A binder to this site has to cover hydrophobic side chains that lie among charged ones. The target, a GST N-terminal domain-containing protein from Methanomicrobiales, presents helices rich in arginine alongside loops that carry a phenylalanine, glutamates and backbone polar groups. The binder is an antibody Fv. All structures and binding effects here are computed, not measured, and may be mistaken.

Target sequence: MIPIVYTLDVCPNCERLKTALTEAGIEFEERDMQTRDSLVDLRCRACFAQEAPVLMTEKNVYESREIFTPDGCVYPGILAALRP

Starting Fv: VH: EVQLVESGAEVKKPGASVKVSCKASGYTFTDGIMHWVRQAPGQRLEWMGWIILRNGQTKYSQKFQDRVTITRDTSASTAYMELSSLRSEDTAIYYCARFGFYPDDEDEDDPFEFDFYWGQGTLVTVSS VL: QSALTQPASVSGSPGQSITISCTGTSSDVGDLEFVSWFQQHPGKAPKLMLYDNSYRASGVSSRFSGSKSGNTASLTISGLQAEDEADYYCSSFDYNKKYVFGGGTKLTVL

Co-folded model of the target and the binder:
Amino acid sequence: MIPIVYTLDVCPNCERLKTALTEAGIEFEERDMQTRDSLVDLRCRACFAQEAPVLMTEKNVYESREIFTPDGCVYPGILAALRP
Amino acid sequence: EVQLVESGAEVKKPGASVKVSCKASGYTFTDGIMHWVRQAPGQRLEWMGWIILRNGQTKYSQKFQDRVTITRDTSASTAYMELSSLRSEDTAIYYCARFGFYPDDEDEDDPFEFDFYWGQGTLVTVSS
Amino acid sequence: QSALTQPASVSGSPGQSITISCTGTSSDVGDLEFVSWFQQHPGKAPKLMLYDNSYRASGVSSRFSGSKSGNTASLTISGLQAEDEADYYCSSFDYNKKYVFGGGTKLTVL
Repeated sequence: MIPIVYTLDVCPNCERLKTALTEAGIEFEERDMQTRDSLVDLRCRACFAQEAPVLMTEKNVYESREIFTPDGCVYPGILAALRP
Repeated sequence: EVQLVESGAEVKKPGASVKVSCKASGYTFTDGIMHWVRQAPGQRLEWMGWIILRNGQTKYSQKFQDRVTITRDTSASTAYMELSSLRSEDTAIYYCARFGFYPDDEDEDDPFEFDFYWGQGTLVTVSS
Repeated sequence: QSALTQPASVSGSPGQSITISCTGTSSDVGDLEFVSWFQQHPGKAPKLMLYDNSYRASGVSSRFSGSKSGNTASLTISGLQAEDEADYYCSSFDYNKKYVFGGGTKLTVL
């Protein structure tokens, strides 16, 4: 399963995450967070976040507060968890 | 129609283990979270743990983490909770409860809803 | 001590309104995410009444409503009826994705 980045319209942090993944050479799929299918996927993984981005992997779902440092940088541990 | 049918009541001695099954029907088994919740006679609901049905990931209550194992068998549409090293205070009704996202087939303003379907409960009695 | 605090009991007369509170008392539960409310009659499995703070589960009367402000969620039952006499539990996920039930509130309809 490739990572899924759930996004909203007008989302600077979504762009930061997508840029970080692209620069790390990590393939991902982008989905609109507000669609019914996205909400089903997220809620069924115990994710009730209303803020984007949300990052879903086979093992984990990371909410924005788990993705970014207070300074708005992607935690290196997130990128390390996604590398094969 | 969503249904959760649990295995029958059990009587156990202290120190034994019990494994309760919960068979789901009525829609896709791999959607949602299966919780296990117990209730001793006259007492409050007590969460034991959950399993994400899609991938088998679990979380356990700190109280039970050393004695509880939650698993699922997707081919049988069944979840299991095993509690080991039973004590008399483990006498309770054990519920499976499925938290999931279900189509609300007639509501165009809110085309989906969450629900929390509960099994009928399994009485486990631990007699000394 | 539960991380979600409910009053032990509340009472009201038929036709009145009552409110049951549910307050997060631990940093692990924060501002309460996805609060659900369950009704349980004696000898029965619990039934979902409200989810995501204020949405009613299918088939639940509009007499049941919910709200949340900060770390306190509320269940309000208007037009009390005898069948509303039951135990009521709030629940939420904590920041570690563990599930938490409140201690329960016994509603008596006098």

Numbering is sequential along each chain. Binder residues carry the prefix VH or VL, and all others belong to the target. Each mutant is built on and compared with the template, the best design up to that point.

VL K97F, in CDR-L3, lowers predicted affinity. The lysine donates a hydrogen bond to the backbone of A46 and forms a salt bridge with E63. Phenylalanine can do neither, which probably explains the decline, although the mutant cannot be positioned reliably on the target.

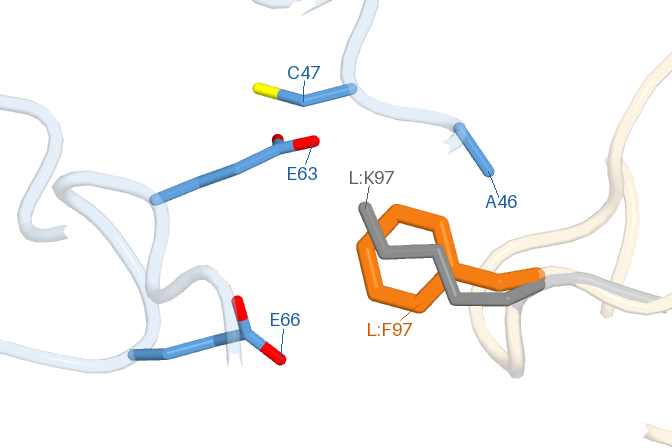
VL K97F overlaid on the template pose near A46, C47 and E63, with the old side chain gray, the new one orange and target residues blue. Only one of the repeated predictions is pictured each time, with dashes for its possible hydrogen bonds; only those that persist from model to model count as bonds in the text.

VH N55K with VL F34L ranks lower. In the template, VH N55 of CDR-H2 hydrogen-bonds to the backbone of E58, and VL F34 of CDR-L1 rests against F48. The mutant's binding geometry is uncertain, and the two effects cannot be separated.

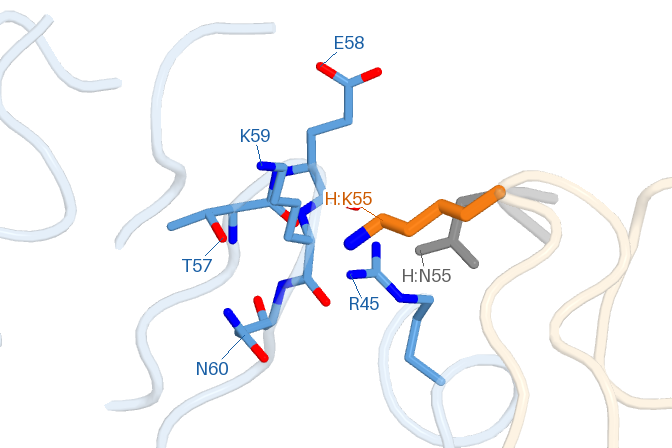
VH N55K overlaid on the template pose near R45, E58 and K59.

VL F34I is predicted to be harmful. No dependable pose emerges, but a short, β-branched side chain may meet F48 less well than the aromatic ring does.

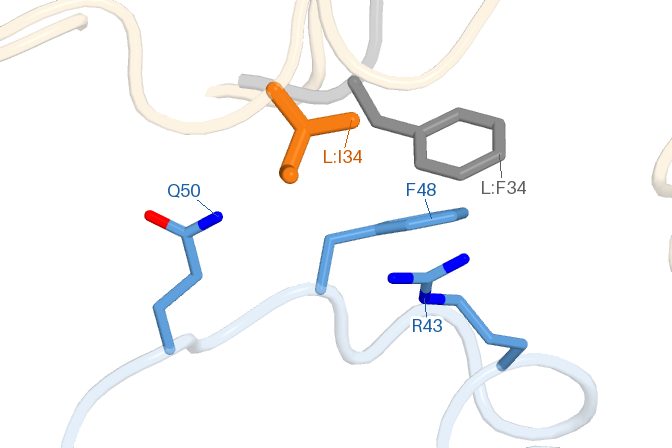
VL F34I with R43, F48 and Q50.

With VH N55D, predicted affinity falls. Aspartate keeps the shape of asparagine but lacks its amide hydrogens, so it cannot donate to a backbone carbonyl. Loss of the bond to E58 is a plausible cause, though the modelled complex is too uncertain to confirm it.

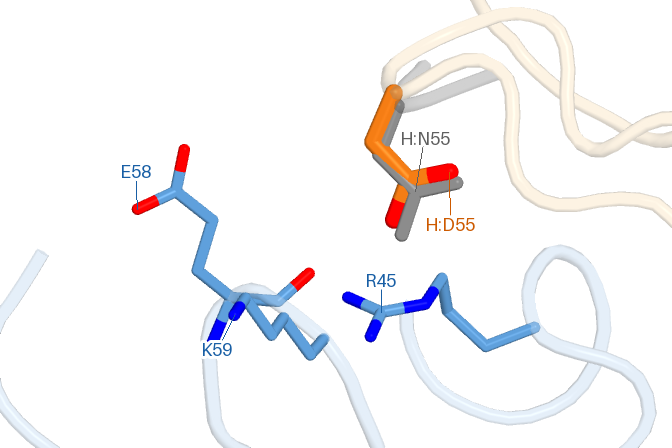
VH N55D overlaid on the template pose near R45, E58 and K59.

VH R54I, in CDR-H2, raises predicted affinity. The arginine has no persistent contact with the target, whereas isoleucine lies against R45. An arginine's long hydrocarbon stem offers a surface for nonpolar contact, and removing a nearby positive charge may also help. The backbone of VL Y95 gains a hydrogen bond to R65. This mutant becomes the template.

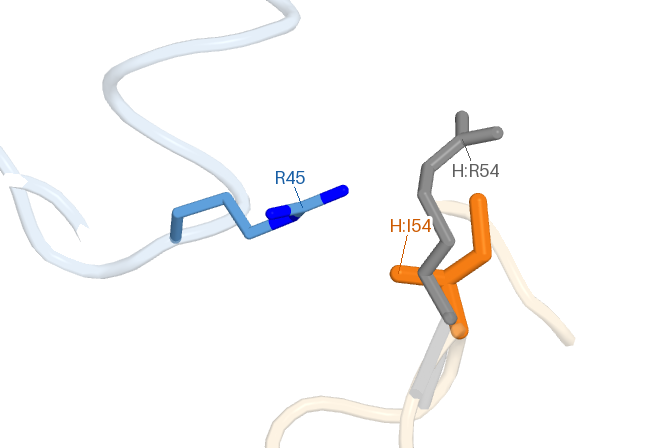
VH R54I beside R45.

VL F34S with VL K97W ranks far lower. Serine offers little to replace a ring that now touches both F48 and Q50. Tryptophan puts a bulky, uncharged group where lysine bonds to the A46 backbone and E63. Either change could be costly, and the new contacts remain unresolved.

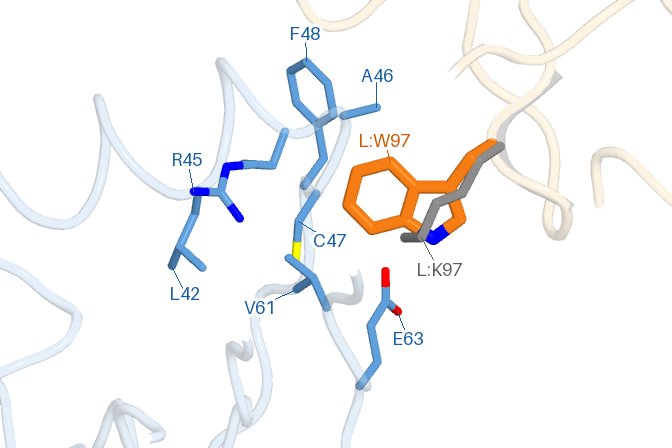
VL K97W overlaid on the template pose near R45, A46, V61 and E63.

VH I33T with VL F34L is predicted to be harmless, ranking about level with the template. In CDR-H1, threonine keeps the isoleucine's contact with A46 but loses C44. Leucine still reaches F48 and Q50, suggesting that VL position 34 need not be aromatic if the shape fits. Elsewhere, VH I52 meets A46, VH D110 pairs with R36, and the VH F112 backbone bonds to R36, perhaps offsetting the loss. The pair is not carried forward.

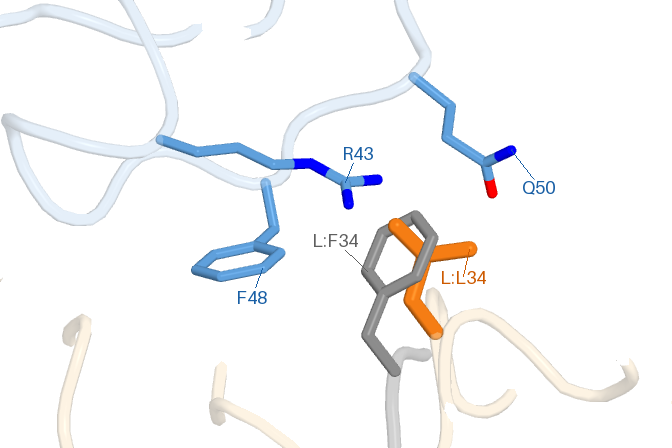
VL F34L with R43, F48 and Q50.

Predicted affinity falls for VH D104P with VL Y95H. VH D104, in CDR-H3, only grazes R36, and VL Y95, in CDR-L3, binds R65 through its backbone, which histidine could also do. Proline might restrict the loop's shape, but without a trustworthy pose the contacts leave the result unexplained.

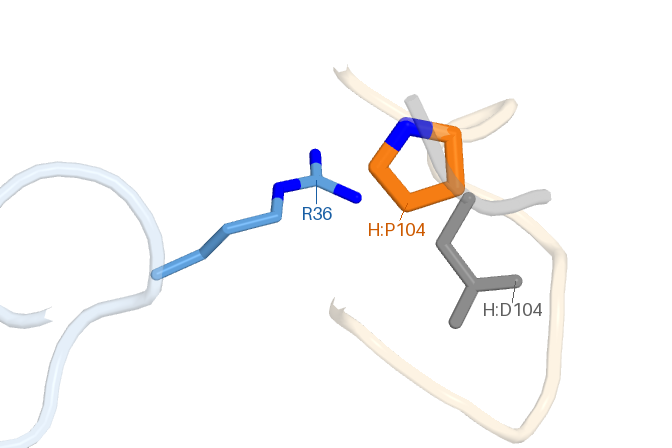
VH D104P near R36.

VH N55D with VL F93I ranks far lower. In this template VH N55 only brushes R45 and E58, while VL F93 of CDR-L3 covers A46 and F48. The mutant has no reliable placement. Losing the ring may add to the penalty seen earlier for aspartate, but the templates differ and VL F93I is not tested alone.

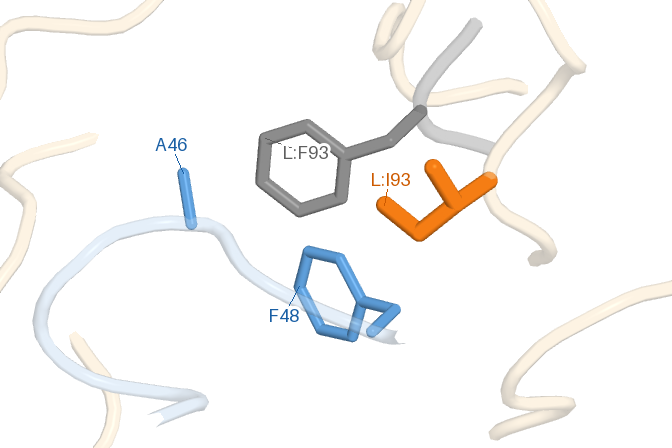
VL F93I with A46 and F48.

VH D109E with VL K97R is predicted to be helpful. Neither acid at VH position 109, in CDR-H3, holds a contact. The arginine gives up lysine's bonds to A46 and E63, instead hydrogen-bonding to the backbones of R45 and V61 while lying against A46. Its guanidinium can donate in several directions, which makes it the likelier contributor, although neither mutation is isolated. Both enter the template.

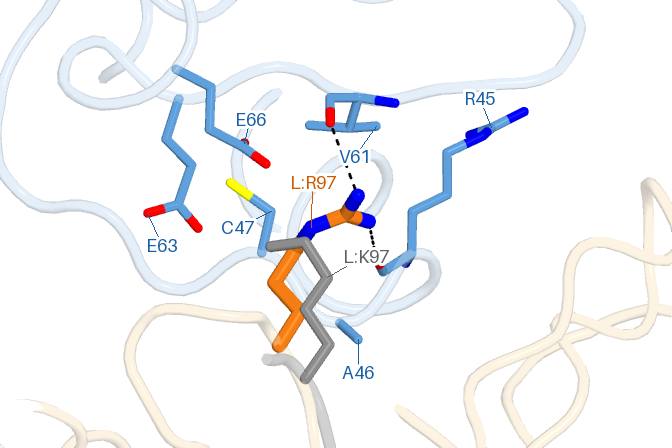
VL K97R with R45, A46, V61 and E63.

With VH N55R, predicted affinity falls sharply. The arginine keeps a hydrogen bond to the E58 backbone and adds one to that of T57, but brings its positive charge close to R45. Repulsion appears to outweigh the extra bond, and may also have affected the earlier lysine.

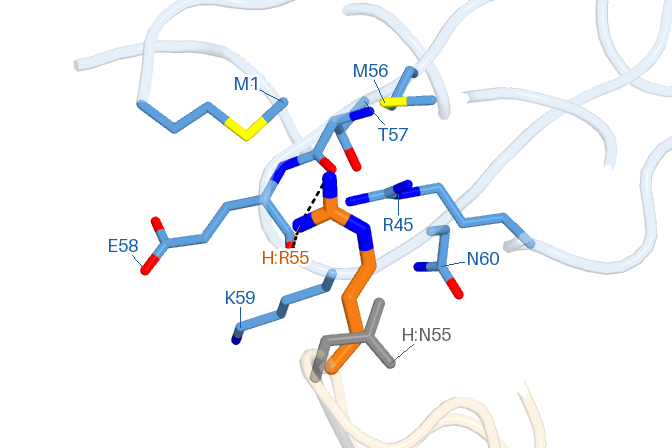
VH N55R with R45, T57 and E58.

VL F93W with VL Y95V leaves the ranking essentially unchanged. Tryptophan covers A46 and F48 as phenylalanine does, and valine preserves the backbone bond to R65. VH F114 also picks up V40. The site seems to accept a larger ring, and the R65 bond does not require tyrosine. The template stays as it is.

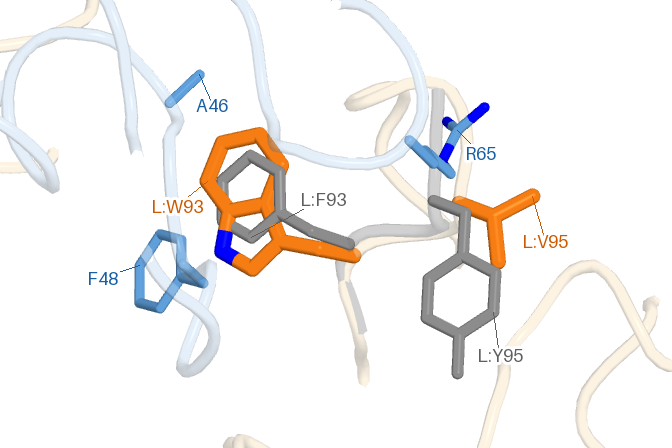
VL F93W and VL Y95V with A46, F48 and R65.

VH G32L, in CDR-H1, ranks lower. Glycine is in marginal contact with C44, and leucine makes no lasting contact despite its size. The loop may depend on glycine's compactness or backbone freedom, but the contacts do not establish this.

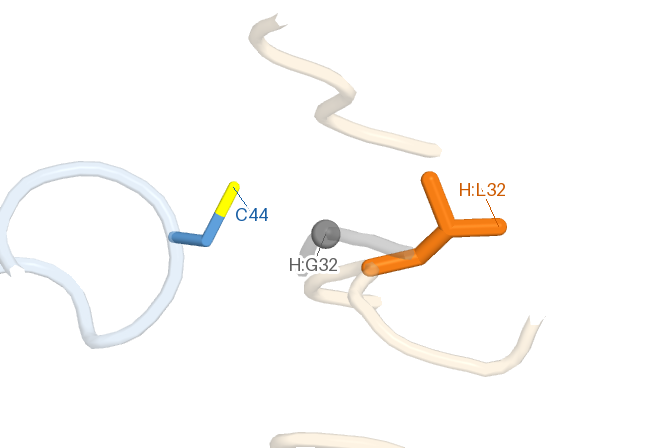
VH G32L near C44.

VH F112H is predicted to be harmful. This CDR-H3 phenylalanine spans R36, L39 and V40, whereas histidine stays clear of the target. VH F114 gains contact with V40, but VL F93 loses A46. The smaller, more polar ring is probably a poor match for this largely nonpolar patch of helix.

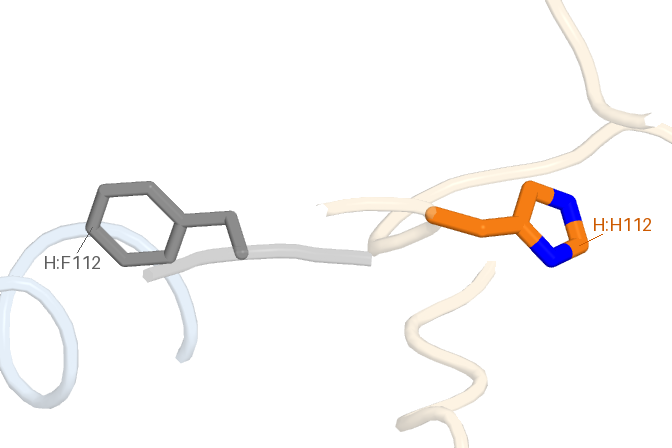
VH F112H with the earlier binder overlaid on the new pose, where no target residue is near enough to be drawn.

VH F114Q with VL Y95R ranks higher. Glutamine replaces a CDR-H3 ring that has no stable contact and forms a hydrogen bond with R43, a suitable partner for its amide oxygen. VL R95 keeps the backbone bond to R65. VH F101 gains C44, while VH F112 no longer rests against R36. The new polar contact may account for the gain, but the mutations are not tested separately. Both are carried forward.

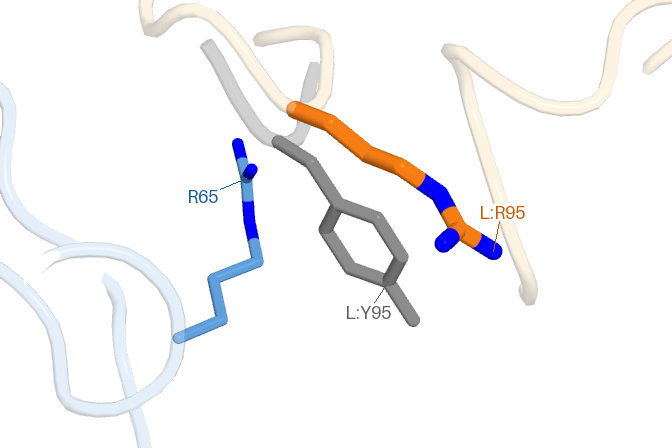
VL Y95R beside R65.

VH G32R with VH F99H lowers predicted affinity. Arginine loses glycine's faint contact with C44, and histidine loses the contacts that VH F99, in CDR-H3, makes with R43 and F48. VH F101 trades V40 for F48, the VH Q114 bond to R43 breaks, and VL F34 leaves Q50. New bonds from the backbones of VH E108 and VH D110 to R36 apparently do not compensate. Either mutation could drive this rearrangement.

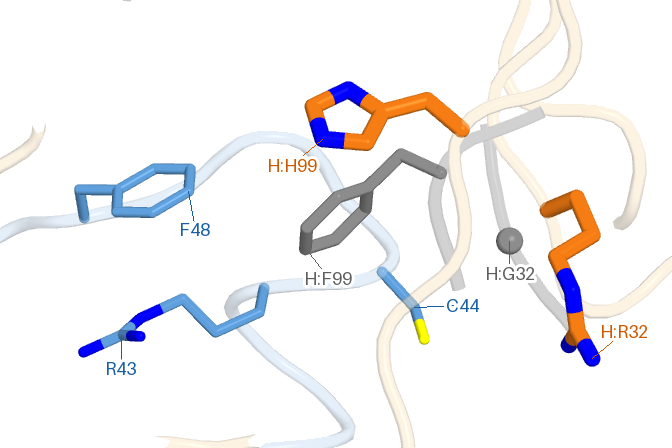
VH F99H and VH G32R with R43, C44 and F48.

VH D110S with VH Q114E ranks lower. Serine gives up the CDR-H3 aspartate's salt bridge with R36. Glutamate might be expected to pair with R43, yet it makes only a glancing contact where glutamine forms a hydrogen bond. VH Q57 also loses its bond to N60, while VH F112 gains V40. The lost polar contacts probably share the cost, showing that opposite charges need not pair merely because they are close.

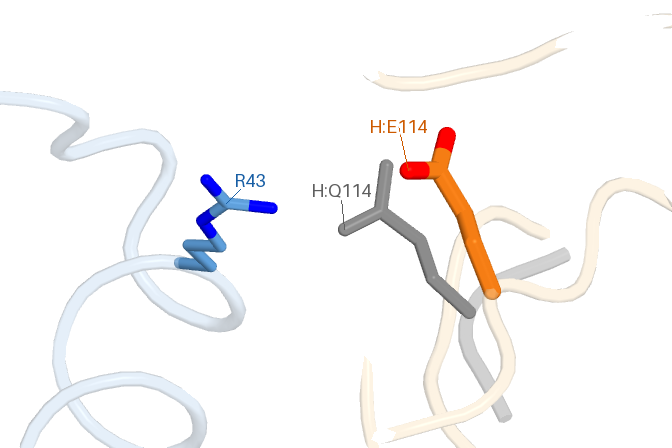
VH Q114E near R43.

VH N55Y with VL F34K is predicted to be very harmful. Tyrosine exchanges the bond to the E58 backbone for one to R45 and lies against M1, R45 and E58. Lysine keeps F48 but loses Q50 and places a positive charge near R43. VH F99 loses R43 and F48, and VH F101 loses C44, although VH P103 gains V40, and VH D105 and VH F112 engage R36. Charge repulsion and disrupted central packing are plausible causes, but neither mutation can be singled out.

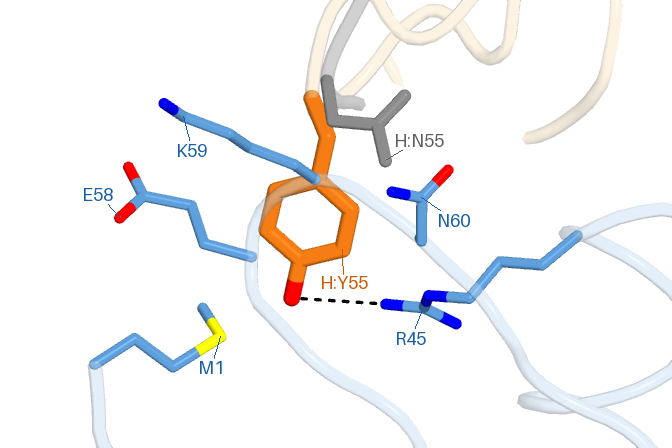
VH N55Y with M1, R45 and E58.

The best design overall combines VH R54I, VH D109E, VH F114Q, VL Y95R and VL K97R. It ranks far higher than the starting Fv, and its interface is modelled with confidence.

Final Fv: VH: EVQLVESGAEVKKPGASVKVSCKASGYTFTDGIMHWVRQAPGQRLEWMGWIILINGQTKYSQKFQDRVTITRDTSASTAYMELSSLRSEDTAIYYCARFGFYPDDEDEEDPFEQDFYWGQGTLVTVSS VL: QSALTQPASVSGSPGQSITISCTGTSSDVGDLEFVSWFQQHPGKAPKLMLYDNSYRASGVSSRFSGSKSGNTASLTISGLQAEDEADYYCSSFDRNRKYVFGGGTKLTVL

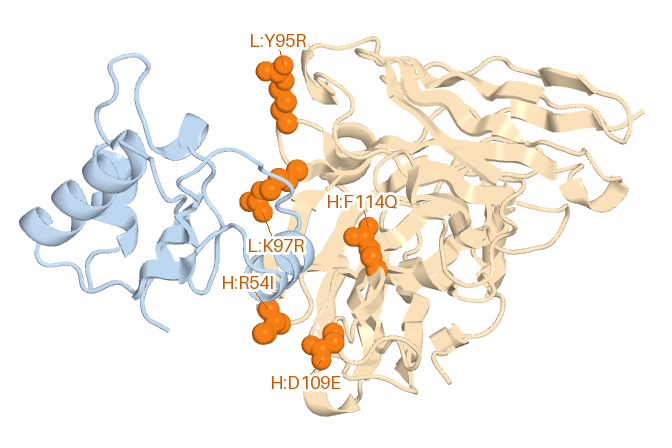
The final complex, with the target pale blue, the binder pale orange and side chains that differ from the start as orange spheres.

The predictions favor a hydrophobic center with precisely placed polar contacts around it. VH F99, VL F34 and VL F93 surround F48, VH F101 covers L39, V40, R43 and C44, and VH I33 and VH W50 meet A46. Large nonpolar side chains suit this region. In paired mutants, leucine is tolerated at VL position 34, tryptophan at VL position 93 and threonine at VH position 33. VH position 112 prefers phenylalanine to histidine.

The target's arginines call for different partners: isoleucines at VH positions 52 and 54 against R45, VH D110 pairing with R36, and VH Q114 and VL D52 engaging R43. R65 is held through the backbone of VL position 95, where several side chains fit. To bond with the target's backbone, the predictions favor a long, positively charged donor at VL position 97, with arginine in the best design, and the small, neutral asparagine at VH position 55.

They disfavor positive charge close to R45 or R43, aromatic rings at VL position 97, isoleucine or small polar groups at VL position 34, and bulky replacements for VH G32.